Biochemist: The target is a HicB-like antitoxin domain-containing protein from Lactobacillales, possibly just one domain of it: MVLYYAIFNPEGPQFNVSFPDLPELFTSGKNMTDALHMAKDALEGYLLWLEDENEPFPPTSEYDEISLSKGDLLIPIEANLEVARLKENTKMIKKTLTIPNYVNALAEKEGINFSQTLTEVLKEKLQIR

The starting design is a 69-residue minibinder: QPRGTLHIYVKAVPGVLSIVREGLRENPKVKLVIVIVKRVSDKEYEEIKQVLVDFAKKNHQSIQIERRN

Structure prediction before any mutation:
């Protein structure tokens, strides 16, 4: 786990996102939740890019070393590079499972995508997006 | 060195040029802008791409556009 502070600059309902210790990295989100997701994705993508280029990670500033303009938010963003690197592998795998017959019958009738549903529930339980 | 490259993550047309301009303002010597477009439809991707291509030509800015999940 690696942590960098982001500055969330509100602009109407949107947030412009910058990283004081990563001055070449920028993103935005349409609201706070989206900005948090975009900041995490951007941070992880940028740090993986630095690793691939064999570049060191810049040191993280302390929260009290960062100057904020009025209305800006200082948000700690954690990068999970192990998970982020795993996500780059888009290979699908097969799992053989057993479910109750009545659940299968109802799910098939409703046209539920079993793989997609399983994947989304697993991501939720793992707290990944 | 990566320090000559601006990295911008976007998901929609609204605000894309604002964040690109902010990134360039904070990094006036950068030669390359890499824009990573995340989790968008084909239609949304083409809209973002067209906006960035037009900006790059008008401002003589080298922009590389990458589409990711």
């Amino acid at each position: 786990m690696v942590l960098y502070y982001a500055i969330f600059n509100p602009e109407g309902p949107q947030f412009n996102v910058s990283f004081p210790d990563l001055p070449e990295l920028f993103t935005s989100g349409k609201n706070m939740t989206d900005a948090l997701h975009m900041a995490k994705d951007a941070l992880e993508g940028y740090l993986l890019w630095l690793e691939d280029e064999n570049e060191p990670f810049p040191p993280t500033s302390e929260y009290d070393e960062i100057s904020l303009s009025k209305g800006d938010l200082l948000i700690p963003i954690e990068a999970n590079l192990e998970v982020a690197r795993l996500k780059e592998n888009t290979k699908m795998i097969k799992k053989t499972l057993t479910i109750p017959n009545y659940v299968n019958a109802l799910a098939e009738k409703e046209g539920i995508n079993f793989s997609q549903t399983l994947t989304e529930v697993l991501k939720e339980k793992l707290q990944i997006r | 060195q990566p320090r000559g490259t601006l990295h911008i993550y976007v998901k929609a047309v609204p605000g894309v040029l604002s964040i690109v301009r902010e990134g360039l303002r904070e990094n006036p010597k950068v030669k390359l802008v890499i824009v990573i477009v995340k989790r968008v439809s084909d239609k949304e991707y083409e809209e973002i791409k067209q906006v960035l291509v037009d900006f790059a030509k008008k401002n003589h800015q080298s922009i590389q556009i990458e589409r990711r999940n």

How does it sit?

Structural biologist: Its first strand pairs with the target's backbone, binder His7 hydrogen bonding to Glu24 and Phe26, and binder Tyr9 to Phe26 and Thr27. Its first helix covers target Phe26, while binder Lys11, Lys38 and Arg39 form salt bridges with Asp34 or Asp41 on a target helix. All structures and binding effects here are computed, not measured, and could be mistaken.

Biochemist: Take that design as the baseline, to be replaced whenever a variant beats it. Does T5I retain, exceed or fall short of its binding?

Structural biologist: It is predicted to exceed it by a wide margin. Binder Thr5, on the first strand, only grazes target Glu24, whereas isoleucine rests against target Trp49. Covering that indole with a hydrophobic side chain probably explains the gain. T5I joins the baseline.

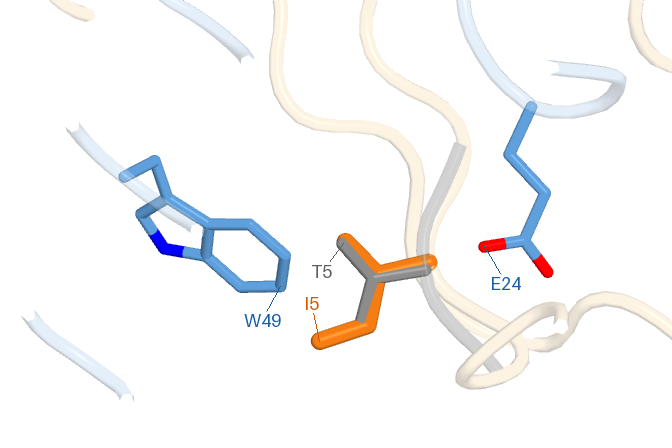
T5I with target Glu24 and Trp49, showing the old side chain in gray, the new one in orange and target residues in blue. These views use one predicted model apiece and draw its polar contacts as dashes; the text goes by what most predictions agree on, which may be fewer bonds.

Biochemist: Does H7W damage binding or not?

Structural biologist: It doesn't; predicted binding is stable. Tryptophan keeps histidine's strand pairing and its contacts with target Leu25, Tyr46 and Trp49. Binder Ile8 gains contact with target Phe26, but binder Arg3 and Gly4 lose their hydrogen bonds to target Glu24, so the changes may cancel. His7 stays.

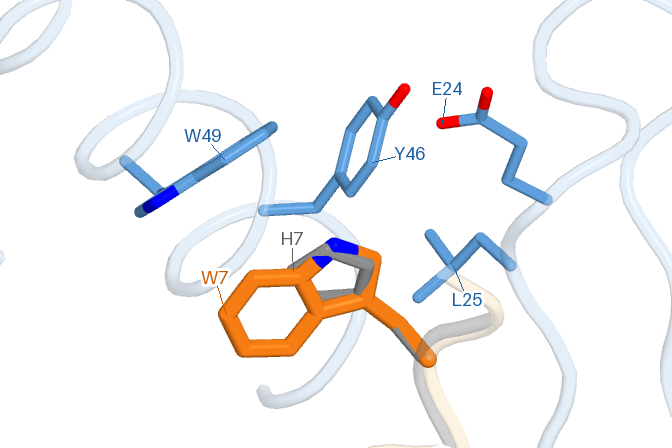
H7W with target Glu24, Leu25, Tyr46 and Trp49.

Biochemist: Does Y9R give better affinity than the baseline?

Structural biologist: No, poorer predicted affinity. Binder Tyr9 reaches from the first strand to target Leu25, Asp41, Ala42 and Gly45. Arginine finds no lasting contact, and the binder sits differently. Despite the nearby aspartate, this largely nonpolar patch seems to suit a ring better than a flexible, charged chain.

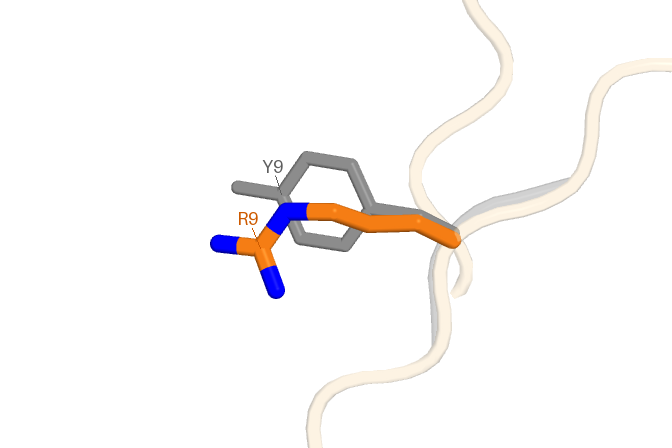
Y9R, with the baseline binder overlaid on the variant's pose.

Biochemist: What happens to binding with S18L?

Structural biologist: Predicted binding decreases sharply. Ser18, on the binder's helix, hydrogen bonds to target Glu11, which a leucine side chain cannot do. The binder shifts and its Ile5 leaves target Trp49, suggesting that the small polar residue helps position it.

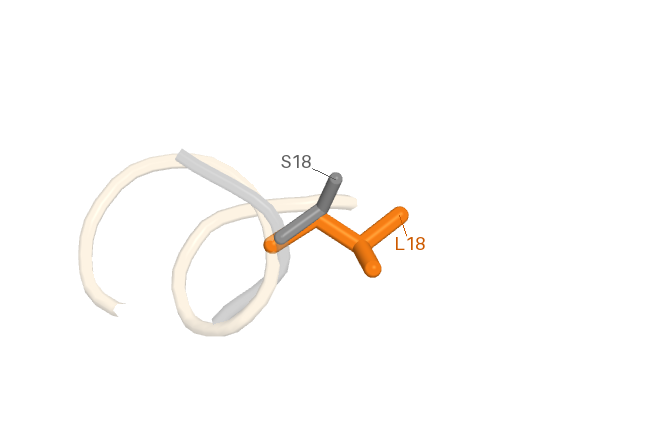
S18L, with the baseline binder overlaid on the variant's pose.

Biochemist: Say we engineer in G23P. Gain, loss or no real change?

Structural biologist: A large predicted loss. Proline makes fuller contact with target Phe26 than glycine does, but it lacks a backbone NH and probably strains the binder's helix. Contacts also rearrange elsewhere: binder Pro2 leaves target Glu24, and binder Arg3 trades its backbone hydrogen bond to that residue for a salt bridge. The contacts alone don't explain so large a drop.

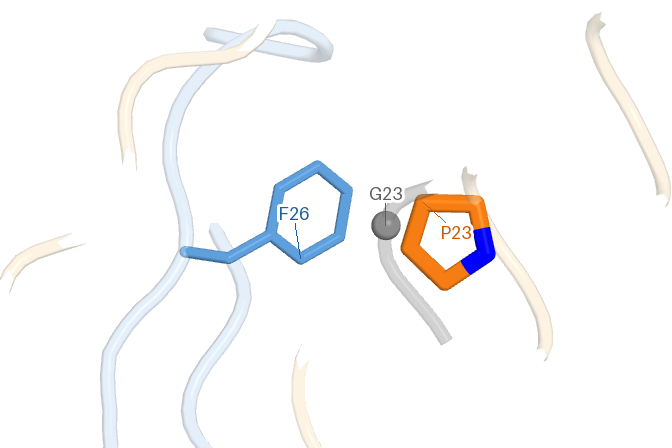
G23P with target Phe26.

Biochemist: With K38L, would the complex be more or less stable?

Structural biologist: More stable, by prediction. In the baseline, Lys38 on the binder's second strand touches target Asp41 without the salt bridge it has in the starting design. Leucine keeps that contact and adds target Met38, plausibly a good hydrophobic partner. Binder Tyr9 also gains a hydrogen bond to the backbone of target Tyr46. The baseline is now T5I+K38L.

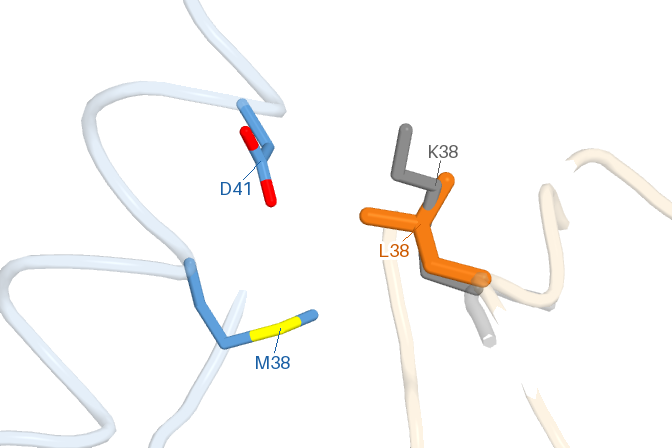
K38L with target Met38 and Asp41.

Biochemist: Does P2I retain, exceed or fall short of that baseline's binding?

Structural biologist: It is predicted to fall far short. Pro2, in the binder's opening loop, lies against target Glu24, while isoleucine holds no contact. The pose shifts, and binder Arg3 loses target Glu24, Trp49 and Glu55. Proline's rigidity may keep this loop in place.

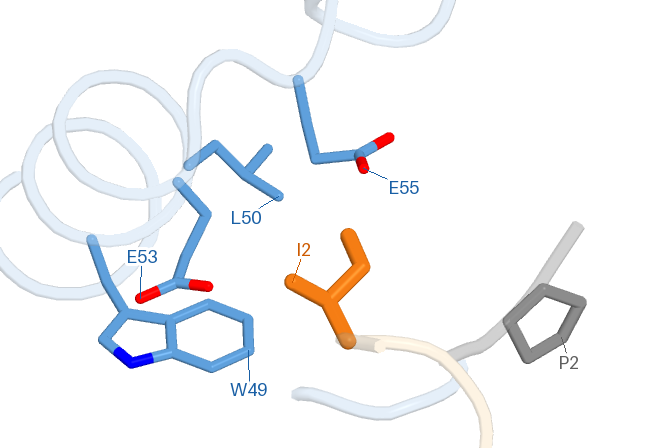
P2I with target Trp49, Leu50, Glu53 and Glu55, the baseline binder overlaid on the variant's pose.

Biochemist: Does I19K damage binding or not?

Structural biologist: It does; predicted binding suffers badly. Ile19, on the binder's helix, nestles against Asn16, Phe26 and Thr27 of the target's sheet. Lysine keeps none of this, and the binder docks differently, probably because burying a charge there is costly.

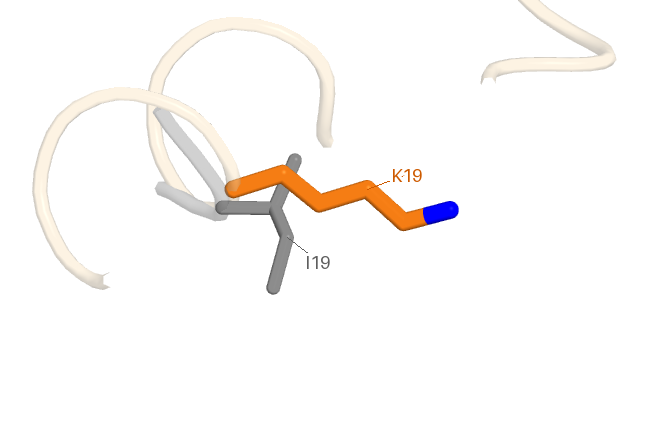
I19K, with the baseline binder superimposed on the variant.

Biochemist: Does N27D give better affinity than the baseline?

Structural biologist: No, much poorer computed affinity. Asn27, in a binder loop, hydrogen bonds to the backbone of target Pro23. Aspartate is similar in shape but has no amide to donate to a carbonyl, which likely explains the lost contact and altered pose.

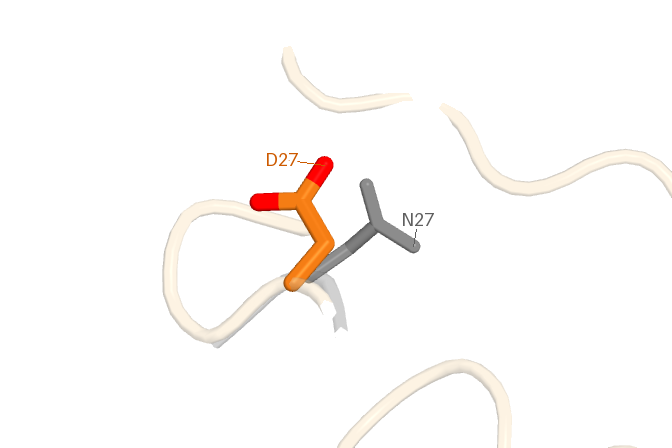
N27D, with the baseline binder superimposed on the variant.

Biochemist: What happens to binding if the swap is I5Y?

Structural biologist: Modelled binding decreases steeply. Tyrosine still touches target Trp49 and adds a hydrogen bond to target Asp52, but isoleucine's backbone bond to target Glu24 disappears and the pose changes. The longer side chain may not fit with the strand in its original position.

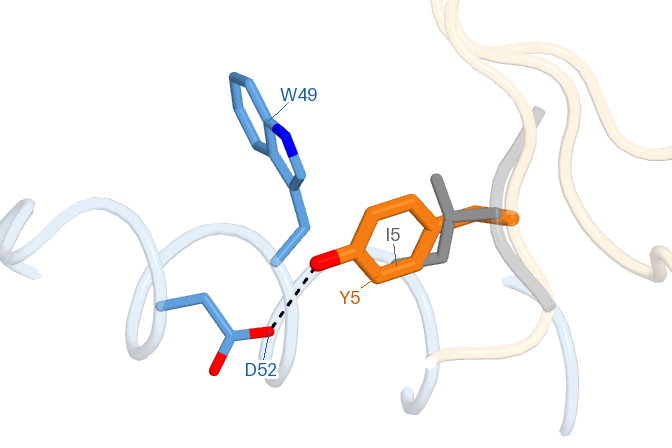
I5Y with target Trp49 and Asp52, the baseline binder overlaid on the variant's pose.

Biochemist: Say we engineer in Y9I. Gain, loss or no real change?

Structural biologist: A large predicted loss. The binder sits differently, and position 9 loses both its side-chain contacts and its backbone bonds to target Phe26 and Thr27. Hydrophobicity alone seems insufficient, as isoleucine lacks tyrosine's reach and flat face.

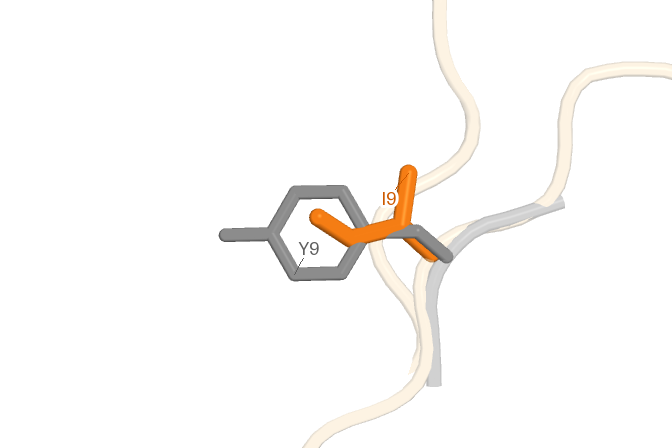
Y9I, with the baseline binder superimposed on the variant.

Biochemist: With K11Y, would the complex be more or less stable?

Structural biologist: Far less stable, by prediction. Lys11, in a binder loop, touches target Met38, though it also lies near the positive charge of target Arg129. Tyrosine removes that like-charge pairing but makes no lasting contact, and the pose changes. The ring may be too bulky here.

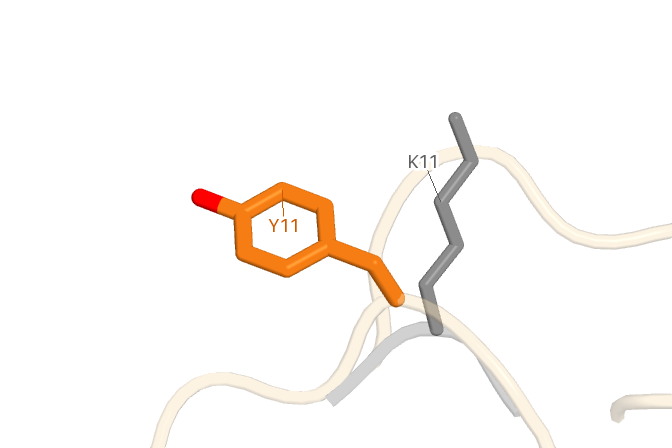
K11Y, with the baseline binder overlaid on the variant's pose.

Biochemist: Does Y9E retain, exceed or fall short of the baseline's binding?

Structural biologist: It is expected to fall far short. Glutamate keeps none of tyrosine's contacts, and the binder adopts another pose. Staying put would place an acid against nonpolar residues and beside target Asp41, which is probably unfavorable on both counts.

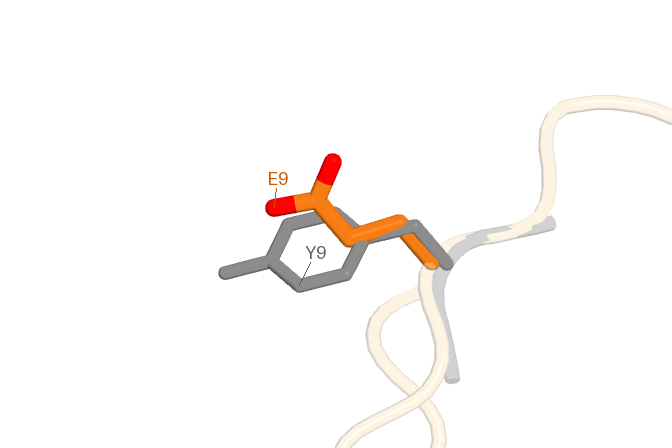
Y9E, with the baseline binder superimposed on the variant.

Biochemist: Does I19Y damage binding or not?

Structural biologist: It does; modelled binding suffers greatly. The contacts with target Asn16, Phe26 and Thr27 vanish as the binder repositions. Since both lysine and tyrosine fare badly, this site appears to need a compact side chain as well as a nonpolar one.

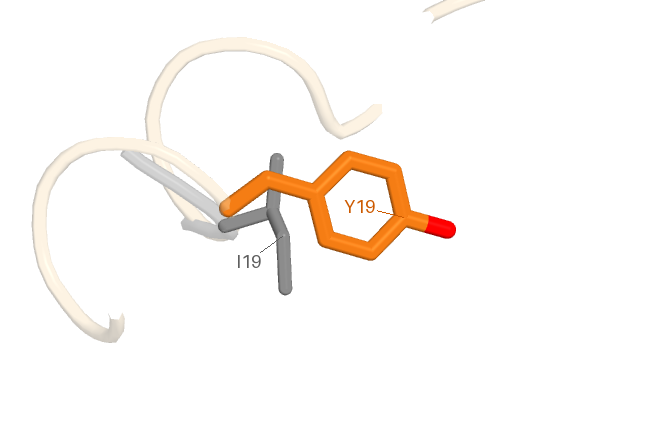
I19Y, with the baseline binder overlaid on the variant's pose.

Biochemist: Does K11S give better affinity than the baseline?

Structural biologist: Yes, better predicted affinity. Serine keeps the contact with target Met38 and puts no positive charge near target Arg129, so it plausibly relieves repulsion without tyrosine's bulk. The gain comes even though binder Tyr9 loses its hydrogen bond to target Tyr46. The baseline becomes T5I+K38L+K11S.

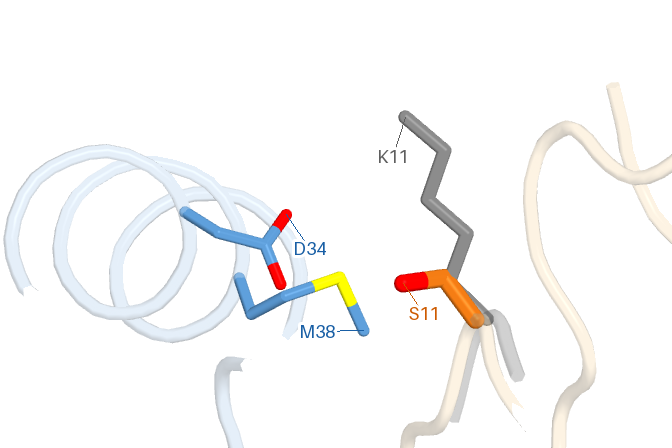
K11S with target Asp34 and Met38.

Biochemist: What happens to binding with H7V?

Structural biologist: Predicted binding decreases. Valine preserves the strand pairing and the contacts with target Tyr46 and Trp49, and also touches target Leu25. Binder Gly4 loses its hydrogen bond to target Glu24, but other contacts form, so they offer no clear explanation. Because tryptophan is tolerated, a ring may suit these aromatic neighbors better.

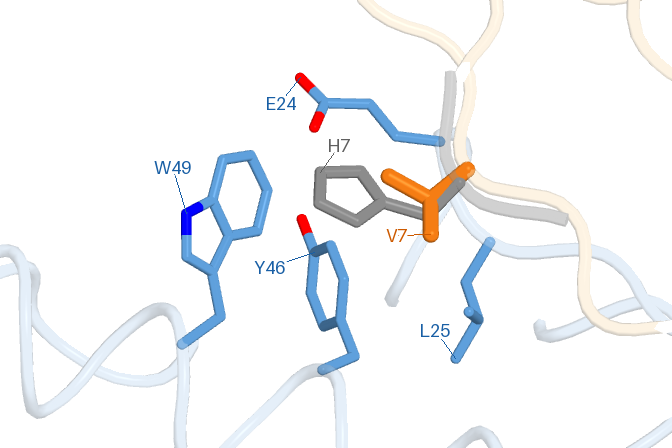
H7V with target Glu24, Leu25, Tyr46 and Trp49.

Biochemist: Say we engineer in G15Q. Gain, loss or no real change?

Structural biologist: A large predicted loss. Gly15, in a binder loop, only brushes target Gln14, and glutamine holds no contact in the altered pose. So faint a contact hardly explains the result; the loop may need backbone angles that favor glycine.

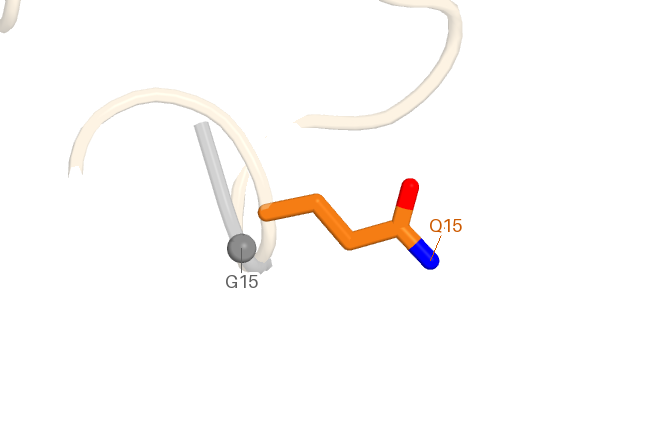
G15Q, with the baseline binder superimposed on the variant.

Biochemist: Which variant ranks best overall?

Structural biologist: T5I+K38L+K11S, which is predicted to bind far better than the starting design: QPRGILHIYVSAVPGVLSIVREGLRENPKVKLVIVIVLRVSDKEYEEIKQVLVDFAKKNHQSIQIERRN

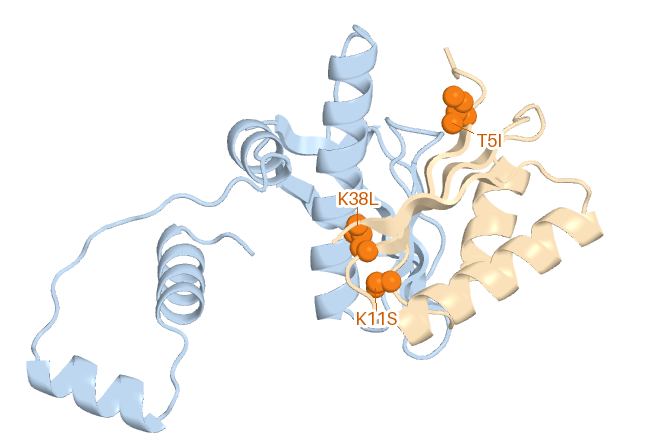
The whole final complex, with the target in pale blue, the binder in pale orange and the side chains that differ from the start as orange spheres.

Biochemist: So what does this target want from a binder?

Structural biologist: The predictions favor a strand that pairs with the target's backbone from Glu24 to Thr27. On that strand, they favor isoleucine at binder position 5 against target Trp49, histidine or tryptophan at 7, and tyrosine at 9 reaching target Leu25, Ala42 and Gly45. On the binder's helix, compact, nonpolar Ile19 covers the target's sheet. Target Met38 is best served by leucine at binder position 38 and a small, neutral serine at 11.

They also favor keeping binder Ser18 and Asn27 as hydrogen bond donors to target Glu11 and Pro23, along with binder Pro2 and Gly15, which probably shape their loops. They argue against proline at binder helix position 23, charges at 9 or 19, branched aliphatic replacements at 7 or 9, and a bulky tyrosine at 5, 11 or 19.